Shaping a minibinder for a Kocuria XRE family regulator

Our target is an XRE family transcriptional regulator from Kocuria, or possibly one domain of it: MQYLRSVLPHGTISVMTTHKQLALSIRSRMALRDMTQAGLADAIGMGRSALSARMGGSREFTFSELQAIAAALGVSLRDLLPATEEEQR

We start from this 93-residue minibinder: SLREALEREVERLAPEVARRIVRRYDRRHERRMRELRAASDPAERARIREAIENDARDLIDRLENLGALVIHRKQDIRRVFAALEGRPARLNQ

Predicted structure:
Amino acid sequence: MQYLRSVLPHGTISVMTTHKQLALSIRSRMALRDMTQAGLADAIGMGRSALSARMGGSREFTFSELQAIAAALGVSLRDLLPATEEEQR
Amino acid sequence: SLREALEREVERLAPEVARRIVRRYDRRHERRMRELRAASDPAERARIREAIENDARDLIDRLENLGALVIHRKQDIRRVFAALEGRPARLNQ
Repeated sequence: MQYLRSVLPHGTISVMTTHKQLALSIRSRMALRDMTQAGLADAIGMGRSALSARMGGSREFTFSELQAIAAALGVSLRDLLPATEEEQR
Repeated sequence: SLREALEREVERLAPEVARRIVRRYDRRHERRMRELRAASDPAERARIREAIENDARDLIDRLENLGALVIHRKQDIRRVFAALEGRPARLNQ
């Protein structure tokens, strides 16, 4: 049996892109507000290591955590979340 | 193409922003070192050392955030041009 990566490279890329797009969106908006991870963690009542784990992808964000992040960053949850994206050919 | 030119401009400006972030860190670091040299109370010295360590972590974090902003803005440019051509945008770099 082949690993899915070797058979479905586009599918694997899409899964990683969705998580990476969320982290990218969060960090990009942090830059605009001159906010560090420590500052974001404090604003949303999360431990810094817990936030780092979620930003790195080893843990998933809950819906309520994303709502708190969006509020701290001054954007709507819709603006924070990546749209459904298709890979271009 | 115009799209590629815009993306290059975003990339060209990032070092200027990074230099401003570093200069702010350098000024703050110099101040904290002066405070540390002047402080004699062990508890105060410990607080200043912790602040110095936090400043270094914040510097790295801010530079990573700038990198994310650059990537995100290039994706925005790609989305606009793809939309004008009636195509979905390619988001992976």

The site on the target is a helical stretch presenting Q21, L24, R27, S28, M30, A31 and L32, followed by a loop of D34, M35 and T36, with Q37, A38 and R48 in helices beyond. The binder meets it mainly through its second helix, with R24 reaching in from the first. All structures here are predictions, and every verdict on binding comes from scoring their interfaces rather than from experiment. We compare each variant with the parent sequence, meaning the best design so far.

1. We begin with R57F, D58V, Q75L and A89S, which together score far below the parent sequence. No reliable complex emerges. Replacing binder R57 removes a positive charge near target R48, but the variant also alters D58, which rests on target T36, and forfeits the hydrogen bond from Q75 to target Q21. We cannot separate these effects.

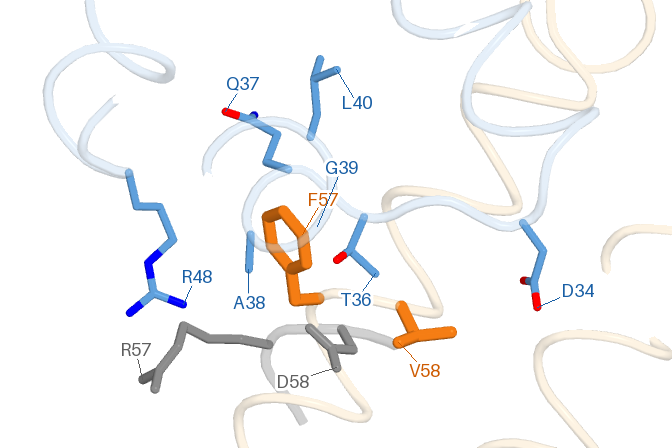
R57F and D58V are overlaid on the parent pose near target T36, Q37 and R48, with old side chains gray, new ones orange and target residues blue. Each close-up shows one of several predicted models, with close polar atoms joined by dashes; the discussion ignores those that don't recur across predictions.

2. D76E, by itself, is predicted to be beneficial. Neither acid at this second-helix position keeps contact with the target, and binder H72 actually loses its hydrogen bond to target S28, so the contacts don't explain the gain. Glutamate generally suits helices better than aspartate, which may help. We carry E76 forward.

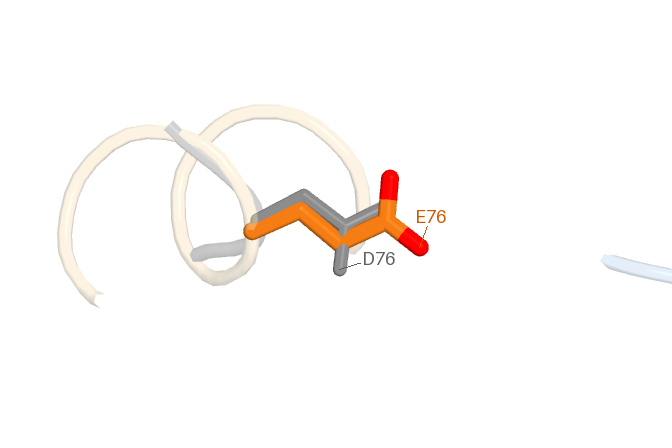
D76E is shown with the old binder laid onto the new pose and no target residue near enough to draw.

3. The combination R24K, R57Y, N65L and A68S is computed to be strongly unfavorable, and its placement is uncertain. In the parent, binder N65 hydrogen-bonds to target R27 and the M35 backbone while nestling against M30 and A31. A leucine side chain cannot make those bonds. That is a plausible cause, although the binder's salt bridge from R24 to target D34 and its A68 contact with target R27 are also in play.

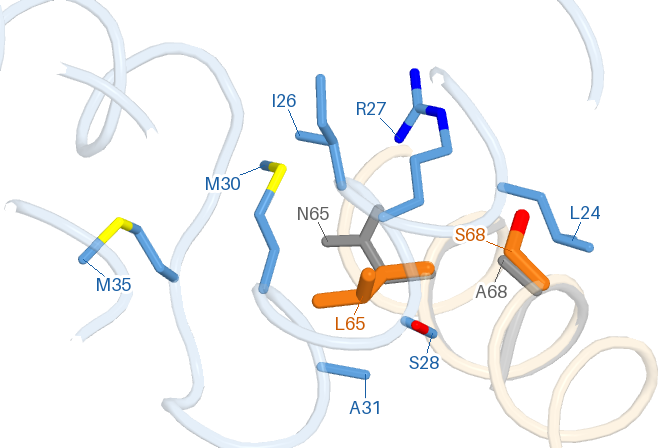
N65L and A68S are overlaid on the parent pose beside target R27, M30, A31 and M35.

4. Next come I21K and R62L, predicted to diminish binding sharply. The model offers no dependable arrangement. Binder R62 pairs with target D34 and leans on T36, and leucine gives up the charge. I21 has no lasting target contact, but a lysine there might disturb the binder's own packing.

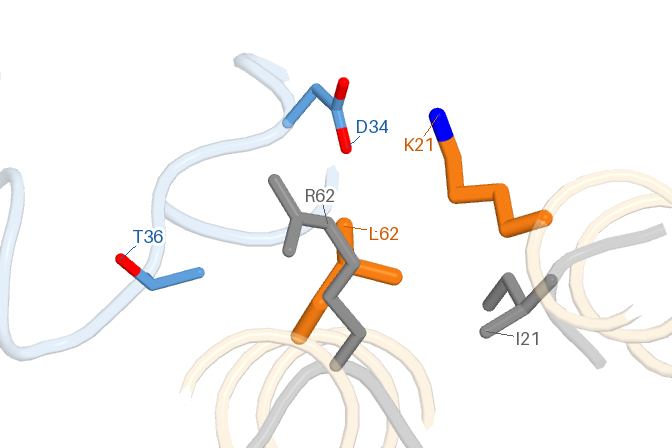
R62L and I21K are overlaid on the parent pose, with target D34 and T36.

5. Pairing R62L with H72V gives a variant far inferior by the score, again without a trustworthy complex. Besides losing the arginine's salt bridge to target D34, the binder now has a smaller, nonpolar side chain where H72 lies against target L24 and S28. This variant cannot tell us which matters more.

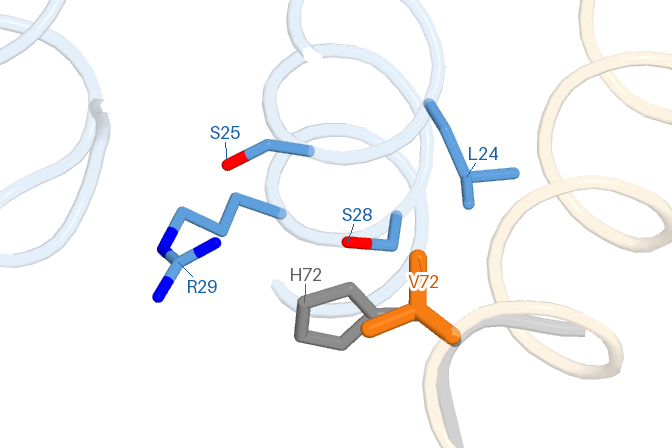
H72V is overlaid on the parent pose next to target L24, S25, S28 and R29.

6. H72E with Q75F is predicted to be strongly deleterious. Here we do have a complex to inspect. Binder E72 hydrogen-bonds to target S28 but abandons the histidine's packing on L24, and F75 loses the glutamine's light touch on target Q21 and L24. We might infer that covering this leucine matters more than bonding to the serine.

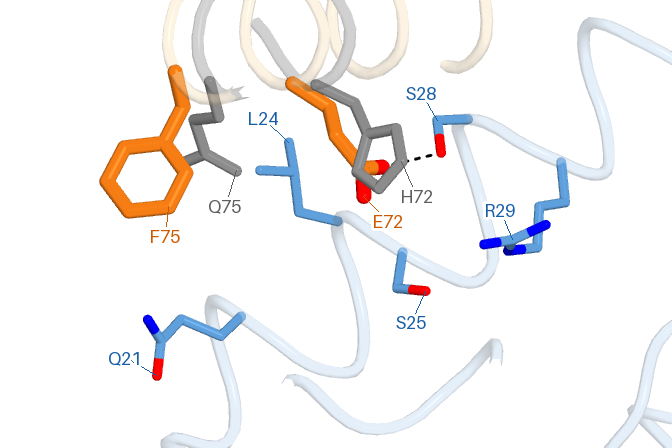
H72E and Q75F appear with target Q21, L24, S25 and S28.

7. Now take E4R, R62L, G67E and A89V, which score far below the parent. The binder finds no convincing position. Only R62 among these residues has steady target contacts, so its salt bridge to target D34 is the visible loss, though the others could act through the binder's fold or charge.

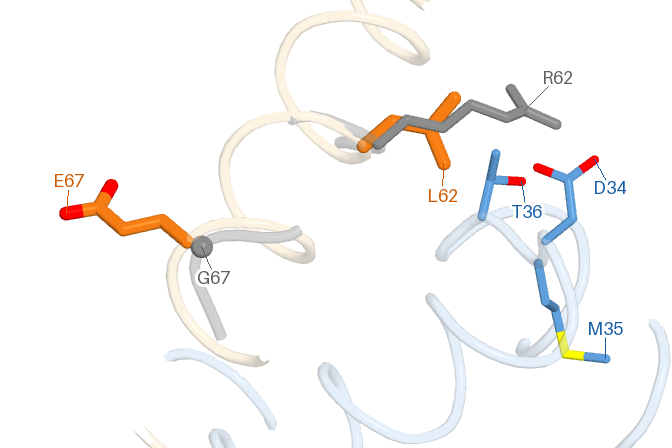
R62L and G67E are overlaid on the parent pose near target D34, M35 and T36.

8. R23A, R57Q, R62L and H72V together are predicted to boost binding. Binder Q57 packs against target R48, where arginine set like charges side by side. L62 keeps contact with target T36, and V72 covers target L24 and S28. Binder A68 now reaches target L24 too, while binder D61 loses its salt bridge to target R27 and pairs with R48. Notice that this is variant 5 plus R23A and R57Q, so one or both of those reverse the result. Relieving the repulsion is the more evident explanation, since position 23 stays clear of the target, but neither mutation is isolated. All four enter the parent sequence.

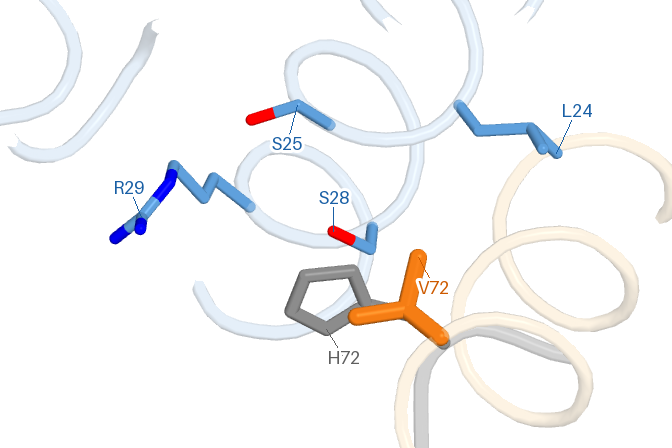
H72V appears with target L24, S25, S28 and R29.

9. With R24L, Q57A, D61E and R79H, the design is computed to be much less favorable and has no reliable pose. Leucine cannot replace binder R24 in the salt bridge to target D34, and alanine offers target R48 little to pack against. Binder D61 engages both R48 and the backbone of target Q37, a fit that a longer acid may upset.

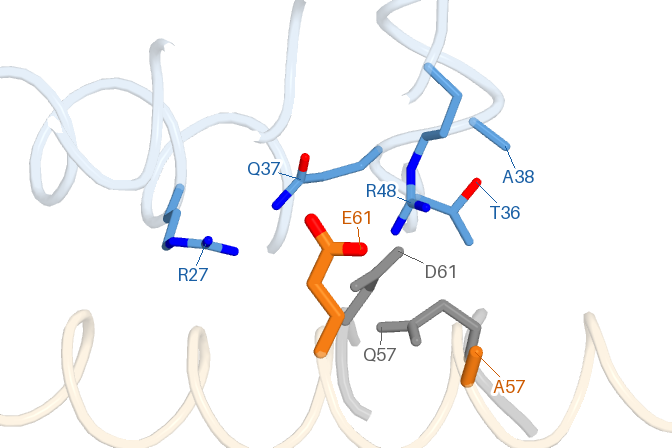
D61E and Q57A are overlaid on the parent pose beside target T36, Q37, A38 and R48.

10. V72P alone is predicted to be highly deleterious, and confidence in the complex disappears. Proline lacks the backbone NH that a helix uses for hydrogen bonding. It probably distorts the binder's second helix just where valine meets target L24 and S28.

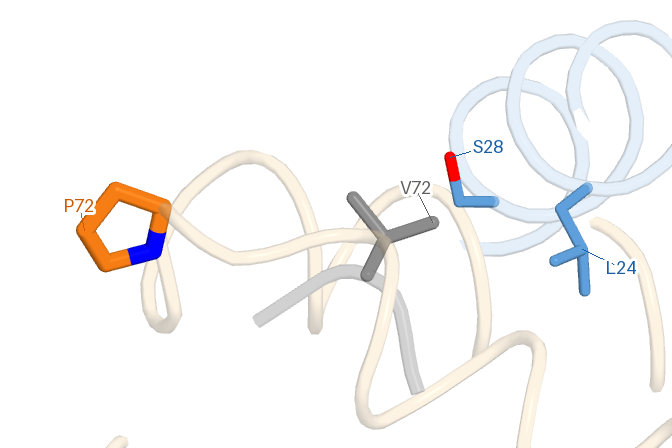
V72P is overlaid on the parent pose at target L24 and S28.

11. The set Y25E, D58Q, L66V and V72E is far inferior by the score. With no dependable pose, we reason from the parent. Binder Y25 and L66 only graze the target, while D58 sits on target T36. E72 would put a charge beside target L24, echoing variant 6, though again it has company.

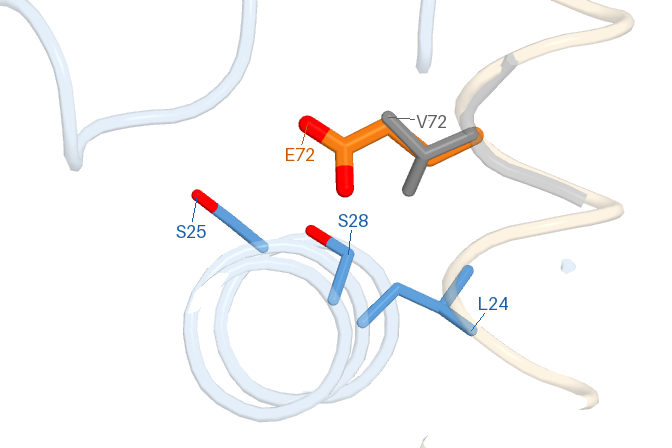
V72E is overlaid on the parent pose near target L24, S25 and S28.

12. D61E, L69V, I71M and R73L are predicted to diminish binding greatly, leaving the docking unresolved. Binder L69 spans target S28, A31 and L32, and the shorter valine may fail to fill that space. The variant also changes binder I71, which lies on target L24, and lengthens D61 again, so the cause remains open.

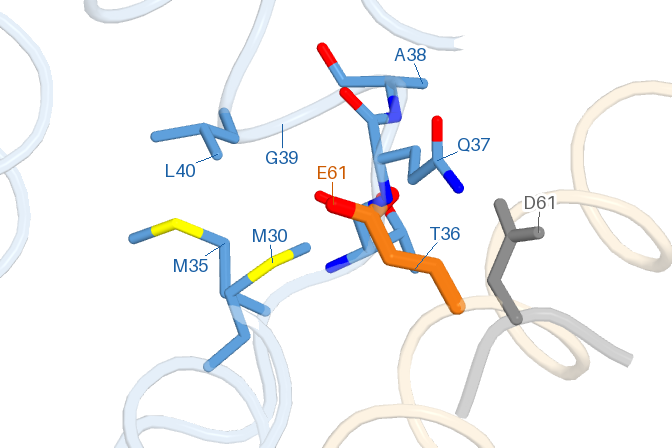
D61E is overlaid on the parent pose among target M35, T36, Q37 and A38.

13. G67E on its own is predicted to be neutral. Although it lies in the binder's second helix, neither residue at this position holds a target contact. It therefore seems an unlikely culprit in variant 7, though that had a different parent. We keep the glycine.

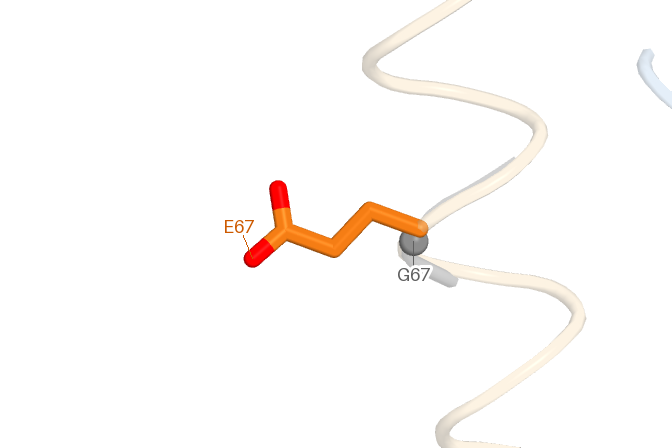
G67E is shown with no target residue close enough to include.

14. Combining R24N, V72I, Q75P and R79Q scores far below the parent, with no credible complex. Binder N24 is short and uncharged, so it cannot form the salt bridge with target D34, and P75 may bend the second helix near target L24. The conservative V72I cannot be judged amid those changes.

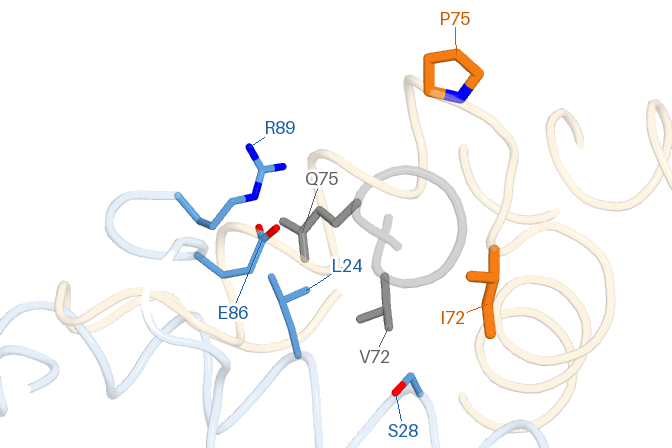
V72I and Q75P are overlaid on the parent pose, with target L24, S28, E86 and R89.

15. R3E with A89P is superior by the score. Neither binder position contacts the target steadily, before or after, so the interface offers no explanation. Glutamate may stabilize the start of the first helix, and proline may stiffen the terminal loop. Both mutations join the parent sequence.

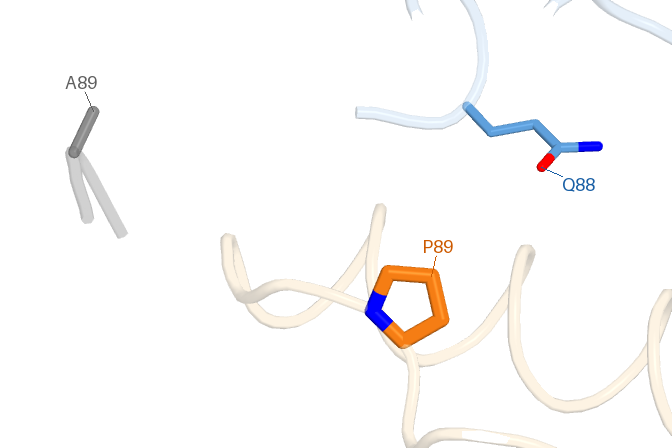
A89P is shown near target Q88, with the old binder laid onto the new pose.

16. R24K, Q57A, L62V and E64P are computed to be very unfavorable, and the binding mode becomes uncertain. Binder P64 removes a salt bridge to target R27 and puts proline midway along the contact helix. The smaller A57 and V62 may also pack less well against target R48 and the D34 to T36 loop, respectively.

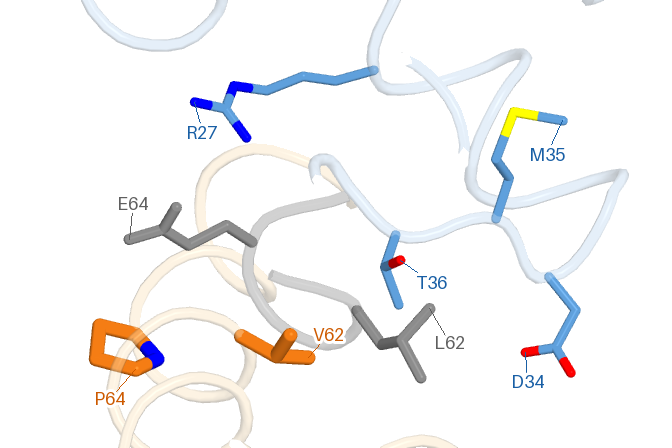
L62V and E64P are overlaid on the parent pose beside target R27, D34, M35 and T36.

17. For D61S, L69G, V72R and Q75N, the prediction is strongly deleterious. No stable placement is found. Binder S61 cannot supply a charge for target R48, G69 strips away the side chain covering target A31 and L32, and R72 brings bulk and charge to target L24. Any of these could contribute.

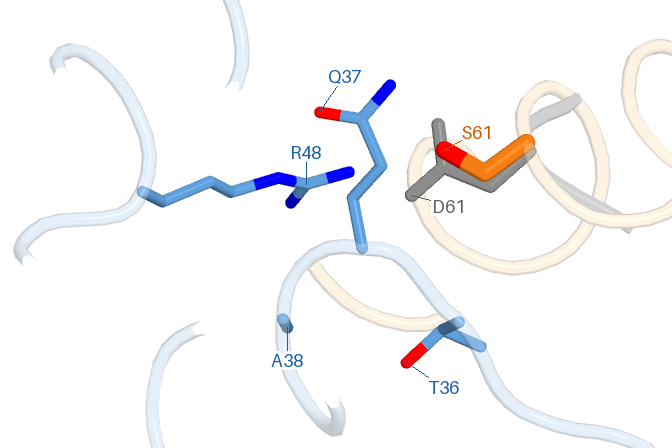
D61S is overlaid on the parent pose near target T36, Q37, A38 and R48.

18. D58Y, L62H, A68K and P89S score far below the parent and yield no reliable complex. Binder D58 and L62 both rest on target T36, where rings may crowd the loop. Binder A68 fits against target L24 and R27, so lysine would plausibly add both crowding and charge repulsion.

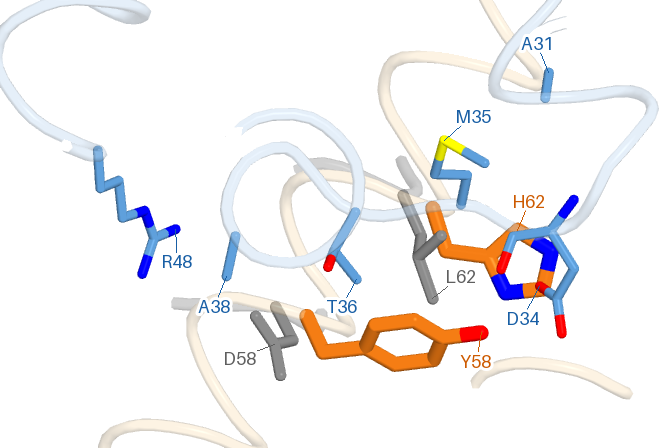
L62H and D58Y are overlaid on the parent pose around target D34, M35, T36 and R48.

The best design overall is variant 15, carrying R3E, R23A, R57Q, R62L, H72V, D76E and A89P. It scores far above the start, and its interface is predicted with confidence: SLEEALEREVERLAPEVARRIVARYDRRHERRMRELRAASDPAERARIREAIENDAQDLIDLLENLGALVIVRKQEIRRVFAALEGRPPRLNQ

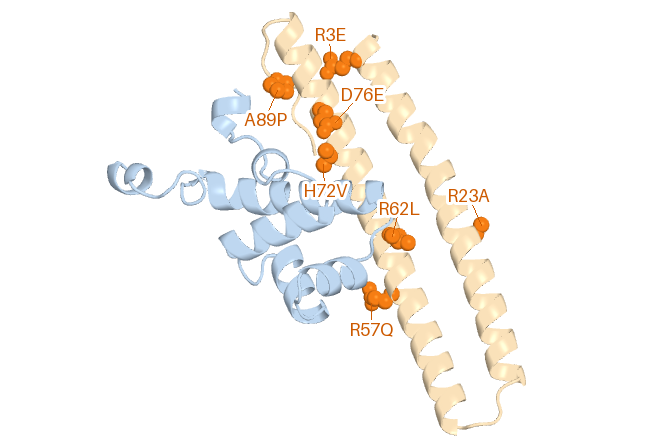
The final complex shows the target in pale blue and the binder in pale orange, with side chains changed from the start as orange spheres.

So what does this target want? The predictions favor an unbroken helix with a nonpolar patch, binder A68, L69, I71 and V72, covering target L24, S28, A31 and L32. Beside it they favor polar residues, with binder N65 bonding to target R27 and the M35 backbone, E64 pairing with R27, and D61 engaging R48 and the Q37 backbone. At the target's loop, binder R24 supplies a positive charge for D34, while D58 and L62 rest on T36. Facing target R48, they favor a neutral glutamine at binder position 57, in whose company leucine at 62 is accepted.

The predictions argue against proline in the contact helix, most clearly at binder position 72. More tentatively, since these mutations came in groups, avoid charge at 72, bulk at 68, shortening L69, and replacing the binder's R24, D61 or N65.